# Shaping a minibinder against a Gleimia YlxR domain protein

The target, a YlxR domain-containing protein from Gleimia, or possibly one domain of it: MANPVMRQCVGCHKVTDRTELVRCAYNAETDAIEVGLSHQLPGRGVWVHADPKCLQKGIRSRGFTRTLKLMDLSKTSACTVEAMQKLAADVLQYARCVLQQS

The starting binder, 80 residues long: QQARFQALANDKGASPASRRRKVEEYFRSFESLAEEVKRSGSKEERNQFWFMYLDLSLLSEKYGFSDILRRADRLAREVQ

Co-folded model of the target and the binder:
């Protein structure tokens, strides 16, 4: 049997199979946090359920920026309210297209 | 919904009072949806409710509307 790769949701903090989560990573070329697989967006990732409650918890706690080590980049556009809402929308859209959770 | 959020978050020309009025209007839509969710509980209505809650959380924190945020948090607990 294949060994599952486990990740913690940044919103609810539950550890689960990464296939049930959406990966987000910082893209320095666009100065944005984006949905993307490791080979598409290399580097540190943050994982979240495609669930508005988990997204709200993760954003409100600054879990995305802390996990991605962006707290010291206080002027980056990736951490604005607008950017974080767009990320949440992108996570939910990704799940509808790929994970079929909607 | 996405366009509505972007208009509210990027309200560059609005006075503070106008901006608050627009966010309050969004809150009233959220409040009306809360009543529908309590009554019917459809999956689509619940998903929309939680999306609007996220939006209101972000807008209220951006503009410092702590009273609107407290009202939204209270409604979310009632629907949960």
């Amino acid at each position: 049997m294949a060994n599952p790769v486990m990740r913690q949701c940044v919103g609810c903090h539950k550890v689960t199979d990464r296939t049930e989560l959406v990966r987000c990573a910082y893209n320095a070329e666009t100065d944005a946090i984006e949905v993307g697989l490791s080979h598409q967006l290399p580097g540190r990732g943050v994982w979240v359920h495609a669930d508005p409650k988990c997204l709200q918890k993760g954003i409100r706690s600054r879990g995305f920026t802390r996990t991605l080590k962006l707290m010291d980049l206080s002027k980056t556009s990736a951490c604005t309210v607008e950017a974080m809402q767009k990320l949440a929308a992108d996570v939910l859209q990704y799940a509808r297209c790929v994970l079929q959770q909607s | 919904q996405q366009a509505r959020f972007q208009a509210l978050a990027n309200d560059k020309g609005a006075s503070p009072a106008s901006r608050r009025r627009k966010v309050e209007e969004y809150f009233r839509s959220f409040e009306s949806l809360a009543e529908e969710v309590k009554r019917s509980g459809s999956k689509e209505e619940r998903n929309q409710f939680w999306f609007m809650y996220l939006d209101l959380s972000l807008l209220s924190e951006k503009y410092g509307f702590s009273d609107i945020l407290r009202r939204a948090d209270r409604l979310a607990r009632e629907v949960q």

The site is mostly helical. On one side, the target's V81, E82, Q85 and L92 meet binder helices 1 and 3. On the other, its P52, K53, Q56 and R60 meet binder helices 3 and 4.

All structures and binding outcomes here are computed, not measured. Each round makes substitutions in the template, meaning the best binder so far, and is compared with it. The starting binder is the first template.

## Round 1: F5Y + L69M

Problem: What happens with F5Y in helix 1 and L69M in helix 4?

Solution: The pair ranks far worse and is dropped. In the template, F5 rests against the target's V81 and Q85, and L69 against its R60. The variant has no reliable pose, and this round cannot apportion the blame.

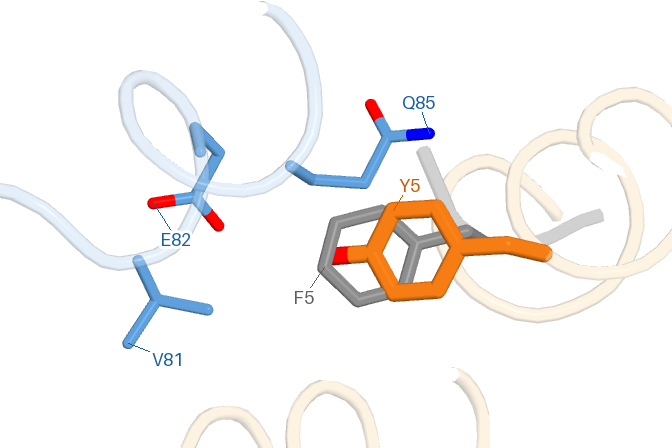
F5Y near target V81, E82 and Q85, with the old side chain gray, the new one orange and target residues blue. Throughout, dashed lines are the polar contacts of just the one model drawn; a bond that most other predictions lack is treated as absent in the text.

## Round 2: N10K

Problem: How does N10K in helix 1 fare?

Solution: It is predicted to destabilize the complex severely, so N10 stays. The asparagine only grazes the target's E82, whereas lysine lies against it. Opposite charges look attractive, but no salt bridge appears, and the contacts leave the loss unexplained.

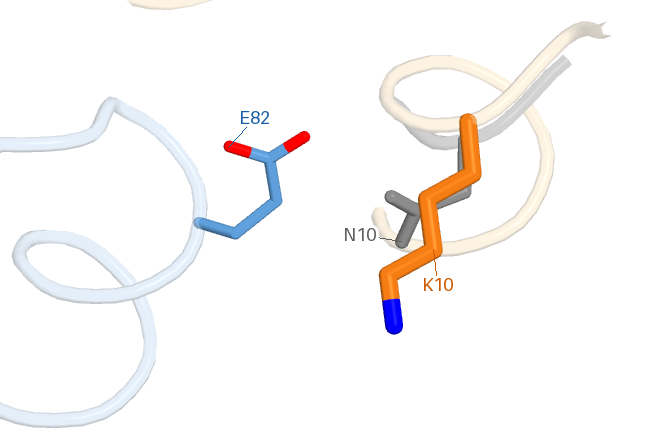
N10K beside target E82.

## Round 3: K62Q

Problem: What does K62Q do in helix 3?

Solution: The modelled interface deteriorates sharply, and K62 is retained. This lysine leans on the target's V81 and forms a salt bridge with its E82. With neutral glutamine the binder cannot be placed reliably, plausibly because the charge pairing is gone.

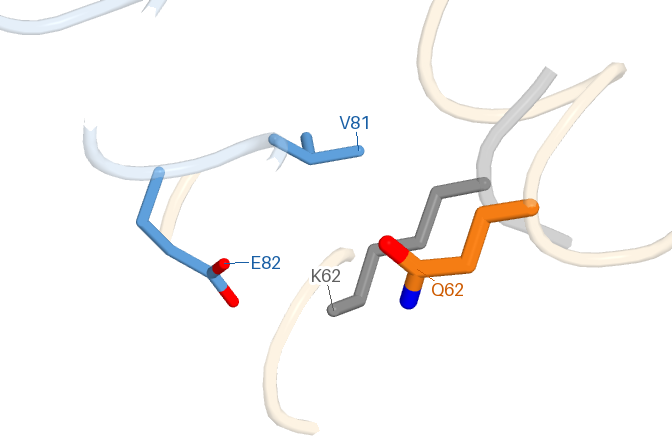
K62Q with target V81 and E82.

## Round 4: Q6R

Problem: What is the effect of Q6R in helix 1?

Solution: It ranks far worse, leaving the template unchanged. Q6 merely brushes the target's E82 and Q85, yet the arginine variant yields no dependable binding arrangement. Such faint original contacts do not explain the result.

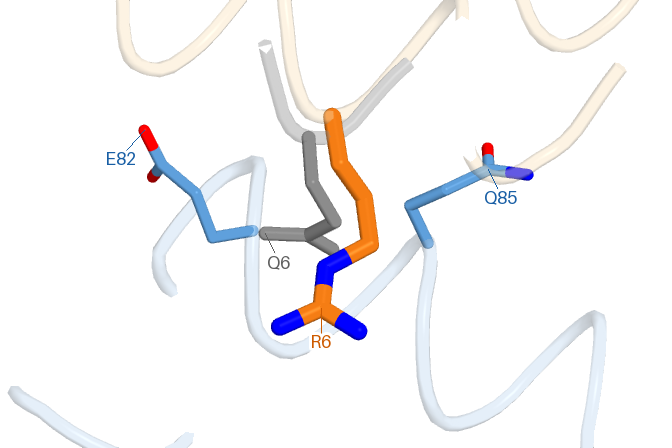
Q6R near target E82 and Q85.

## Round 5: A9V + D55N

Problem: How do A9V in helix 1 and D55N in helix 3 perform together?

Solution: They are predicted to stabilize the complex, and both enter the template. V9 sits against the target's E82 as alanine did, while N55 preserves the hydrogen bond to its Q85. The binder's L54 gains packing against target L55 and A88. Valine may fill space better, and a neutral amide may be easier to bury than a carboxylate, but their contributions cannot be separated.

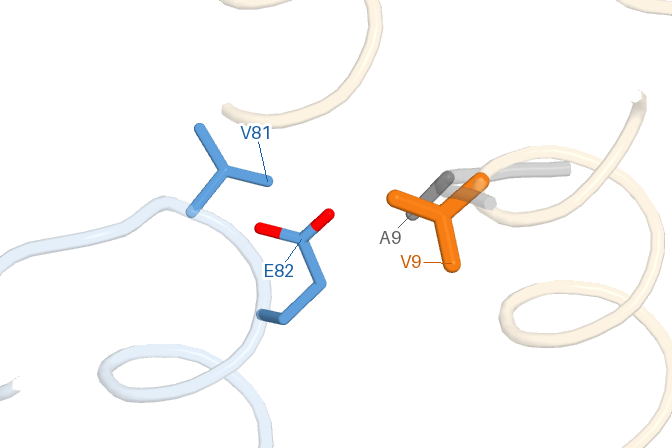
A9V with target V81 and E82.

## Round 6: F51M

Problem: What follows from F51M in helix 3?

Solution: The variant ranks worse, so F51 remains. Phenylalanine reaches the target's P52 and L92, but methionine keeps only L92. The binder's L54 trades target L55 and A88 for I59, and its Q80 meets target K53. A broad, rigid ring may fill this space better than a flexible chain.

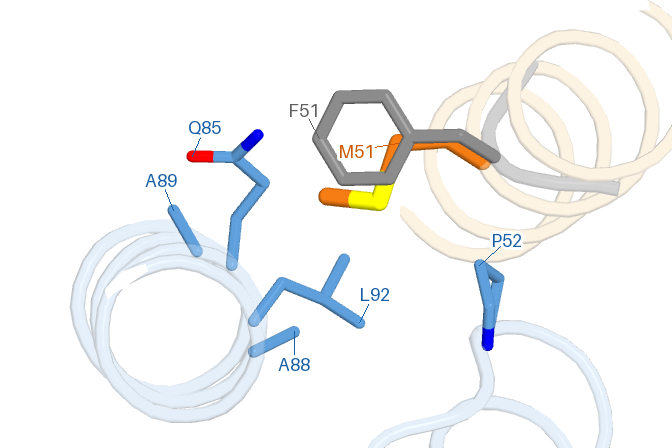
F51M among target P52, Q85, A88, A89 and L92.

## Round 7: L33I + N55D

Problem: What comes of L33I in helix 2 with N55D in helix 3?

Solution: The modelled interface deteriorates greatly, and neither is kept. Binder position 33 has no lasting target contact in either form. N55 hydrogen-bonds to the target's Q85, which D55 hardly reaches. The binder's F51 shifts from target P52 to Q85, and its L54 leaves target L55 and A88. The lost hydrogen bond is a plausible cause, although aspartate makes it in the starting binder, and L33I could disturb the fold.

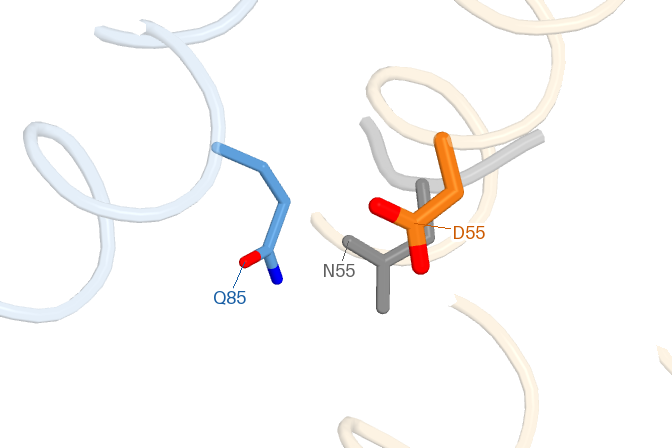
N55D beside target Q85.

## Round 8: L58F

Problem: How does the complex respond to L58F in helix 3?

Solution: The prediction is strong destabilization, so the template keeps L58. Leucine nestles against the target's V81 and Q85, while the phenylalanine variant finds no trustworthy pose. The larger ring probably crowds this spot.

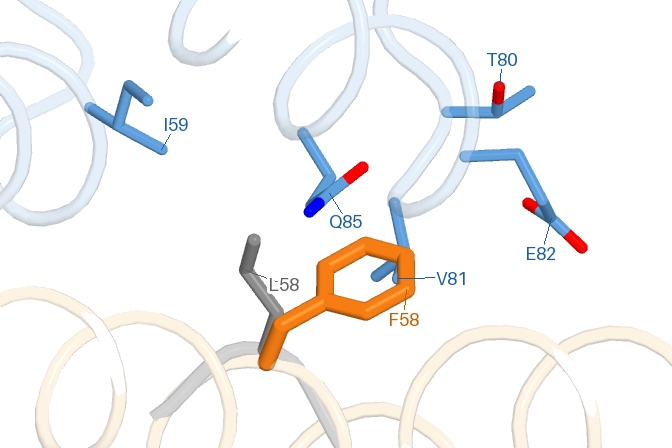
L58F laid onto the earlier design's pose, with target I59, T80, V81, E82 and Q85.

## Round 9: Q48M

Problem: Where does Q48M in helix 3 rank?

Solution: It ranks about level with the template and is not adopted. Neither side chain touches the target consistently, so the added hydrophobicity presumably has nothing there to act on.

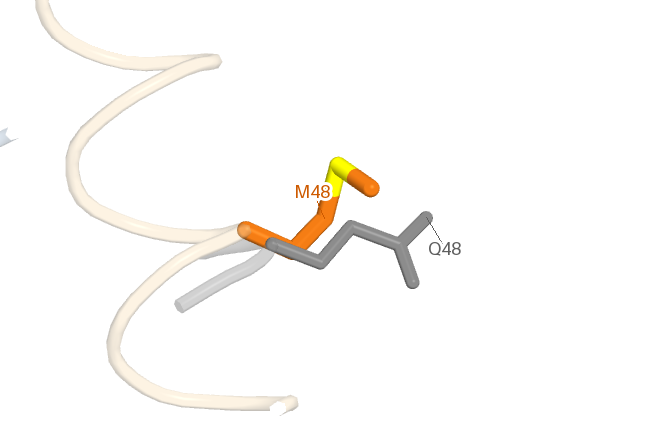
Q48M, with no target residue close enough to draw.

## Round 10: N55T + L69F

Problem: What results from N55T in helix 3 plus L69F in helix 4?

Solution: This combination ranks far worse and is discarded. T55 keeps the hydrogen bond to the target's Q85 and also presses against it, but F69 loses leucine's contact with target R60. The binder's Y53 loses its hydrogen bond to R60 too, while its L54 and L58 leave target A88 and V81, respectively. New packing by binder F5 on target E82, and by binder F51 on target A88 and A89, apparently cannot compensate. Either substitution could be responsible.

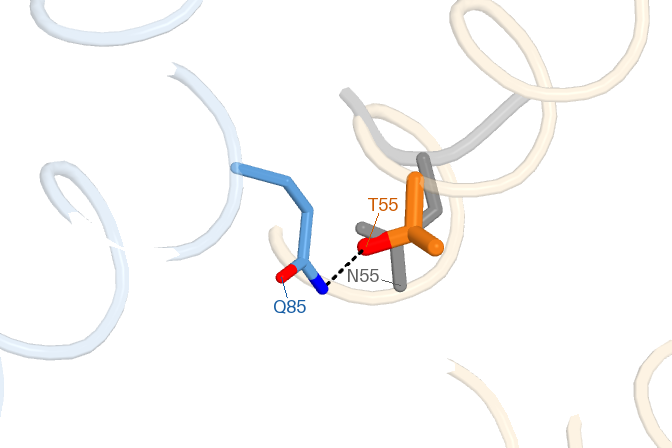
N55T beside target Q85.

## Round 11: W50L

Problem: How does W50L in helix 3 affect the model?

Solution: It is predicted to destabilize the complex heavily, and W50 stays. Tryptophan covers the target's P52 and K53, and with leucine the binder's placement becomes uncertain. Proline rings and lysine's carbon chain pack well on aromatic faces, so leucine likely offers too little surface.

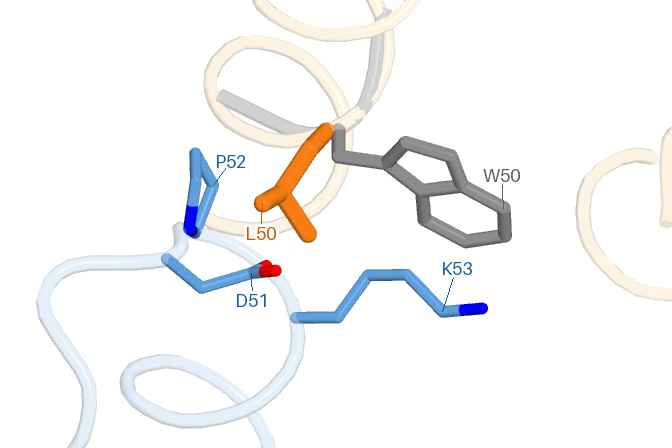
W50L laid onto the earlier design's pose, with target D51, P52 and K53.

## Round 12: F5V

Problem: What does F5V bring to helix 1?

Solution: The modelled interface deteriorates badly, so F5 is kept. Phenylalanine lies against the target's V81 and Q85, whereas valine only skims Q85. The binder's Q2 and N55 lose their hydrogen bonds to Q85, and its L54 loses target A88. The ring seems to support the polar contacts around it.

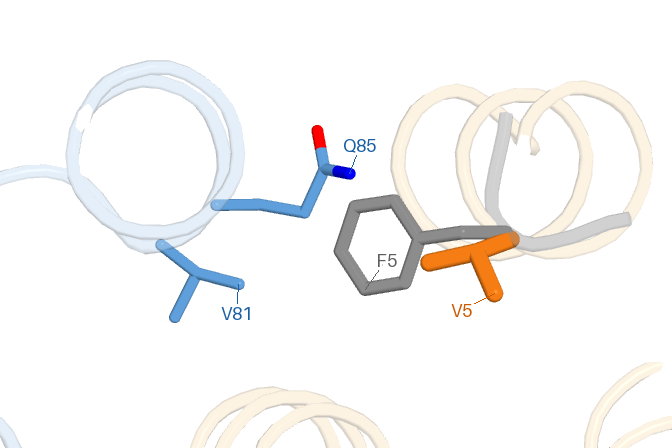
F5V with target V81 and Q85.

## Round 13: L69E + Q80M

Problem: How does L69E in helix 4 fare alongside Q80M at the binder's C-terminus?

Solution: The pair ranks far worse, and the template stands. L69 rests on the target's R60, and Q80 scarcely reaches its K53. Glutamate could in principle pair with arginine, but no credible pose emerges. Losing leucine's nonpolar surface may matter, though Q80M is not excluded.

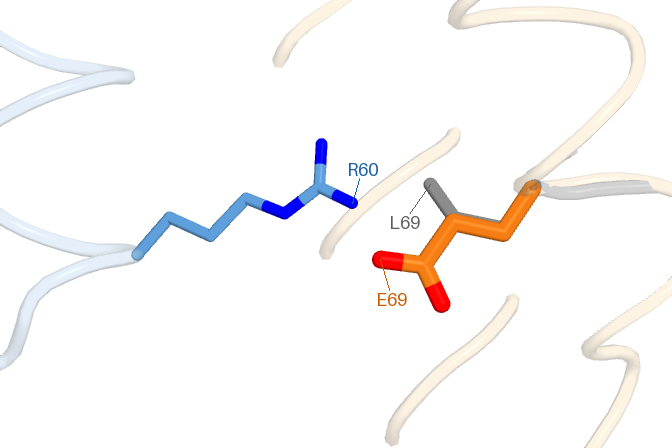
L69E laid onto the earlier design's pose, with target R60.

## Round 14: F5Y

Problem: What does F5Y do alone, in the current template?

Solution: A large destabilization is predicted, and F5 again remains. Its packing against the target's V81 and Q85 gives way to an unreliable pose. Tyrosine adds only a hydroxyl, which may be too bulky or too polar here. Together with F5V, this suggests a close fit for phenylalanine.

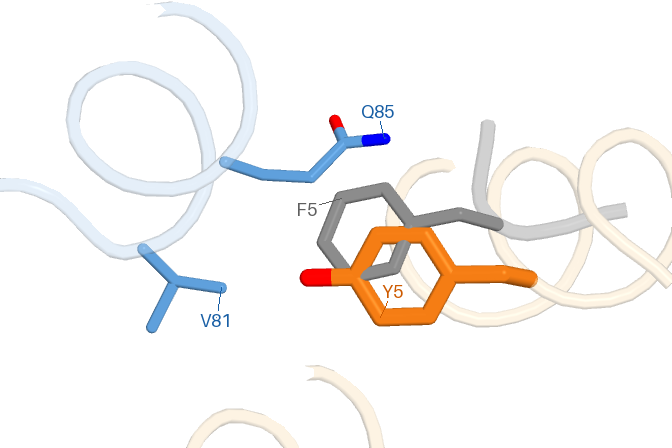
F5Y with target V81 and Q85.

## Round 15: N47D

Problem: What is the outcome of N47D in helix 3?

Solution: The modelled interface improves, and D47 joins the template. Asparagine just grazes the target's P52, while aspartate settles against it, despite approaching the negative charge of target D51. The binder's W50 gains target Q56, its L54 exchanges target L55 and A88 for I59, and its F51 leaves P52. This repacking may outweigh the repulsion, but similar F51 and L54 shifts accompany a loss in round 6, so the contacts explain the gain only partly.

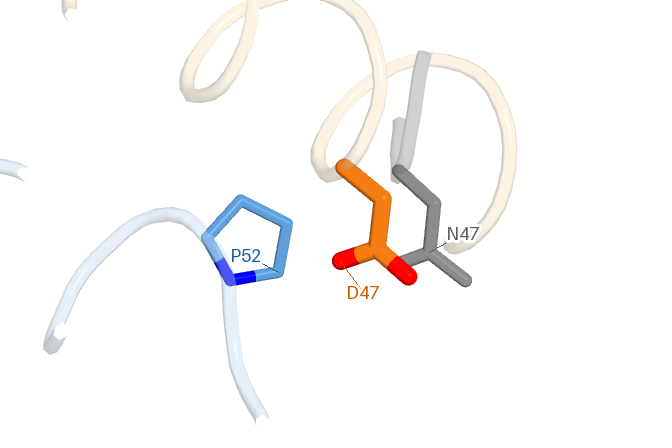
N47D beside target P52.

## Round 16: F51E + K62E

Problem: What happens when helix 3 carries F51E and K62E?

Solution: The variant ranks far worse and is set aside. E51 keeps phenylalanine's contact with the target's L92 and adds a salt bridge to its R96. E62 still touches target V81 but loses lysine's salt bridge to E82. Binder Q6 replaces Q2 in hydrogen bonding to target Q85, binder F5 leaves V81, and binder D47 moves away from target D51. Separate substitutions at positions 51 and 62 also rank worse, so both may contribute.

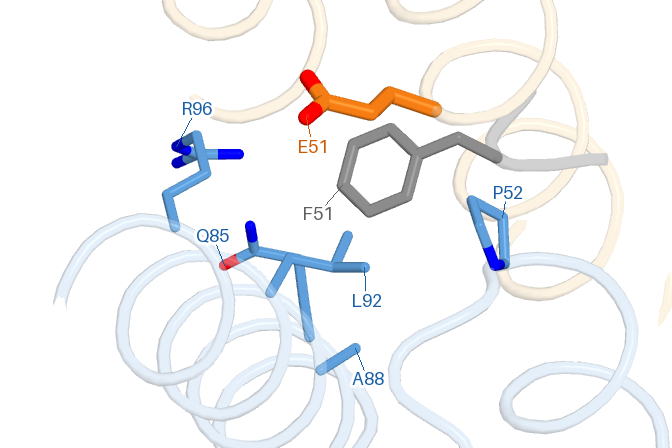
F51E among target P52, Q85, A88, L92 and R96.

## Round 17: Q6R

Problem: How does Q6R behave in the template containing V9, D47 and N55?

Solution: The modelled interface is essentially as good as before, and Q6 stays. Glutamine brushes the target's Q85, while arginine makes no persistent target contact. The contrast with round 4 suggests that a substitution's cost can depend on the rest of the binder.

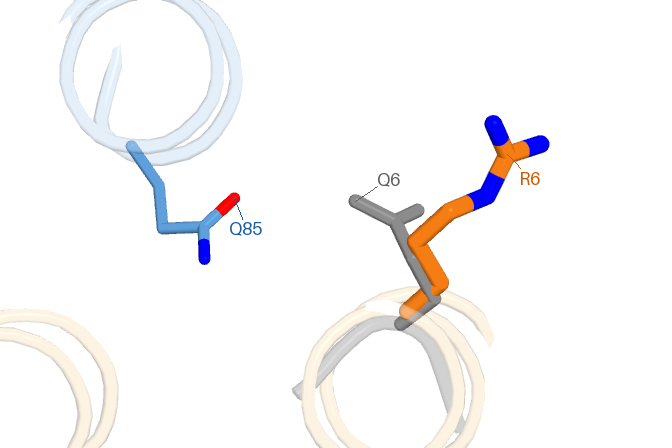
Q6R near target Q85.

## Round 18: Q2R + S18A

Problem: What do Q2R in helix 1 and S18A in helix 2 do together?

Solution: They rank about the same as the template and are not carried forward. R2 gives up glutamine's hydrogen bond to the target's Q85 and lies against its A89 instead. Binder position 18 has no regular target contact before or after. That hydrogen bond therefore looks replaceable.

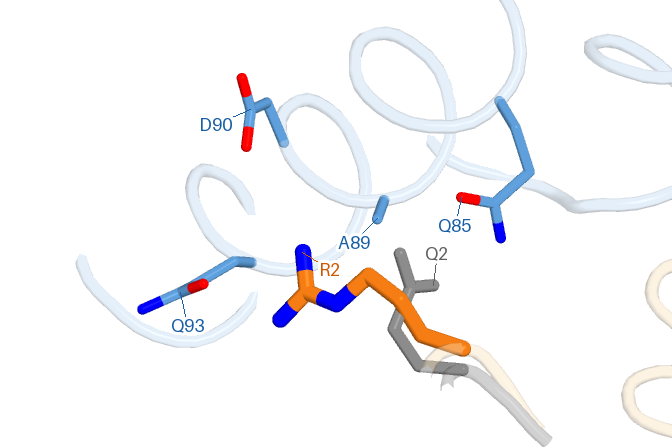
Q2R with target Q85, A89, D90 and Q93.

## The best design

The best design carries A9V + N47D + D55N. It ranks far better than the starting binder, and its interface is predicted with confidence.

Its sequence: QQARFQALVNDKGASPASRRRKVEEYFRSFESLAEEVKRSGSKEERDQFWFMYLNLSLLSEKYGFSDILRRADRLAREVQ

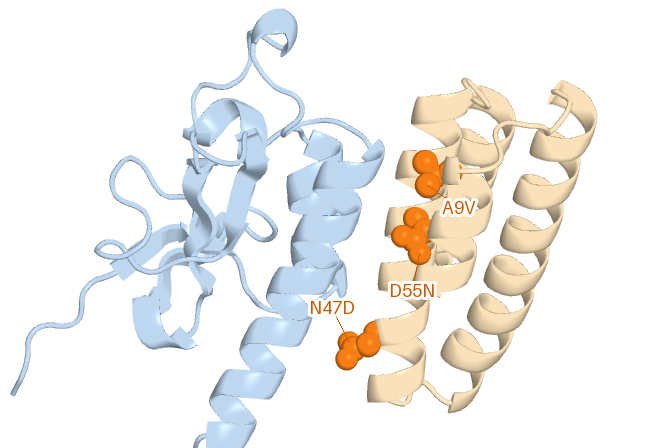
The whole final complex, with the target pale blue, the binder pale orange and side chains that differ from the start as orange spheres.

## What this target wants

The predictions favor closely fitted nonpolar side chains: binder F5 and L58 against target V81 and Q85, binder W50 across target P52, K53 and Q56, and binder F51 against target L92. The binder's L54, never substituted, meets target Q56 and I59.

Around these, they favor a positive side chain at binder position 62 facing target E82, and aspartate at 47 beside target P52. V9 against target E82 and N55 hydrogen-bonded to target Q85 are supported as a pair. The target's R60 is held by binder Y53, L69 and D73, and its R62 forms a salt bridge with binder E61. Of those binder residues, only L69 is varied, always with another substitution, so their individual importance is uncertain.

The predictions argue against shrinking the binder's aromatics, adding a hydroxyl at 5, enlarging L58, removing the charge at 62 or placing lysine at 10. Binder positions 2, 18 and 48 appear more tolerant. An opposite charge nearby does not by itself predict a gain, and a new contact is best judged alongside whatever the rest of the interface loses.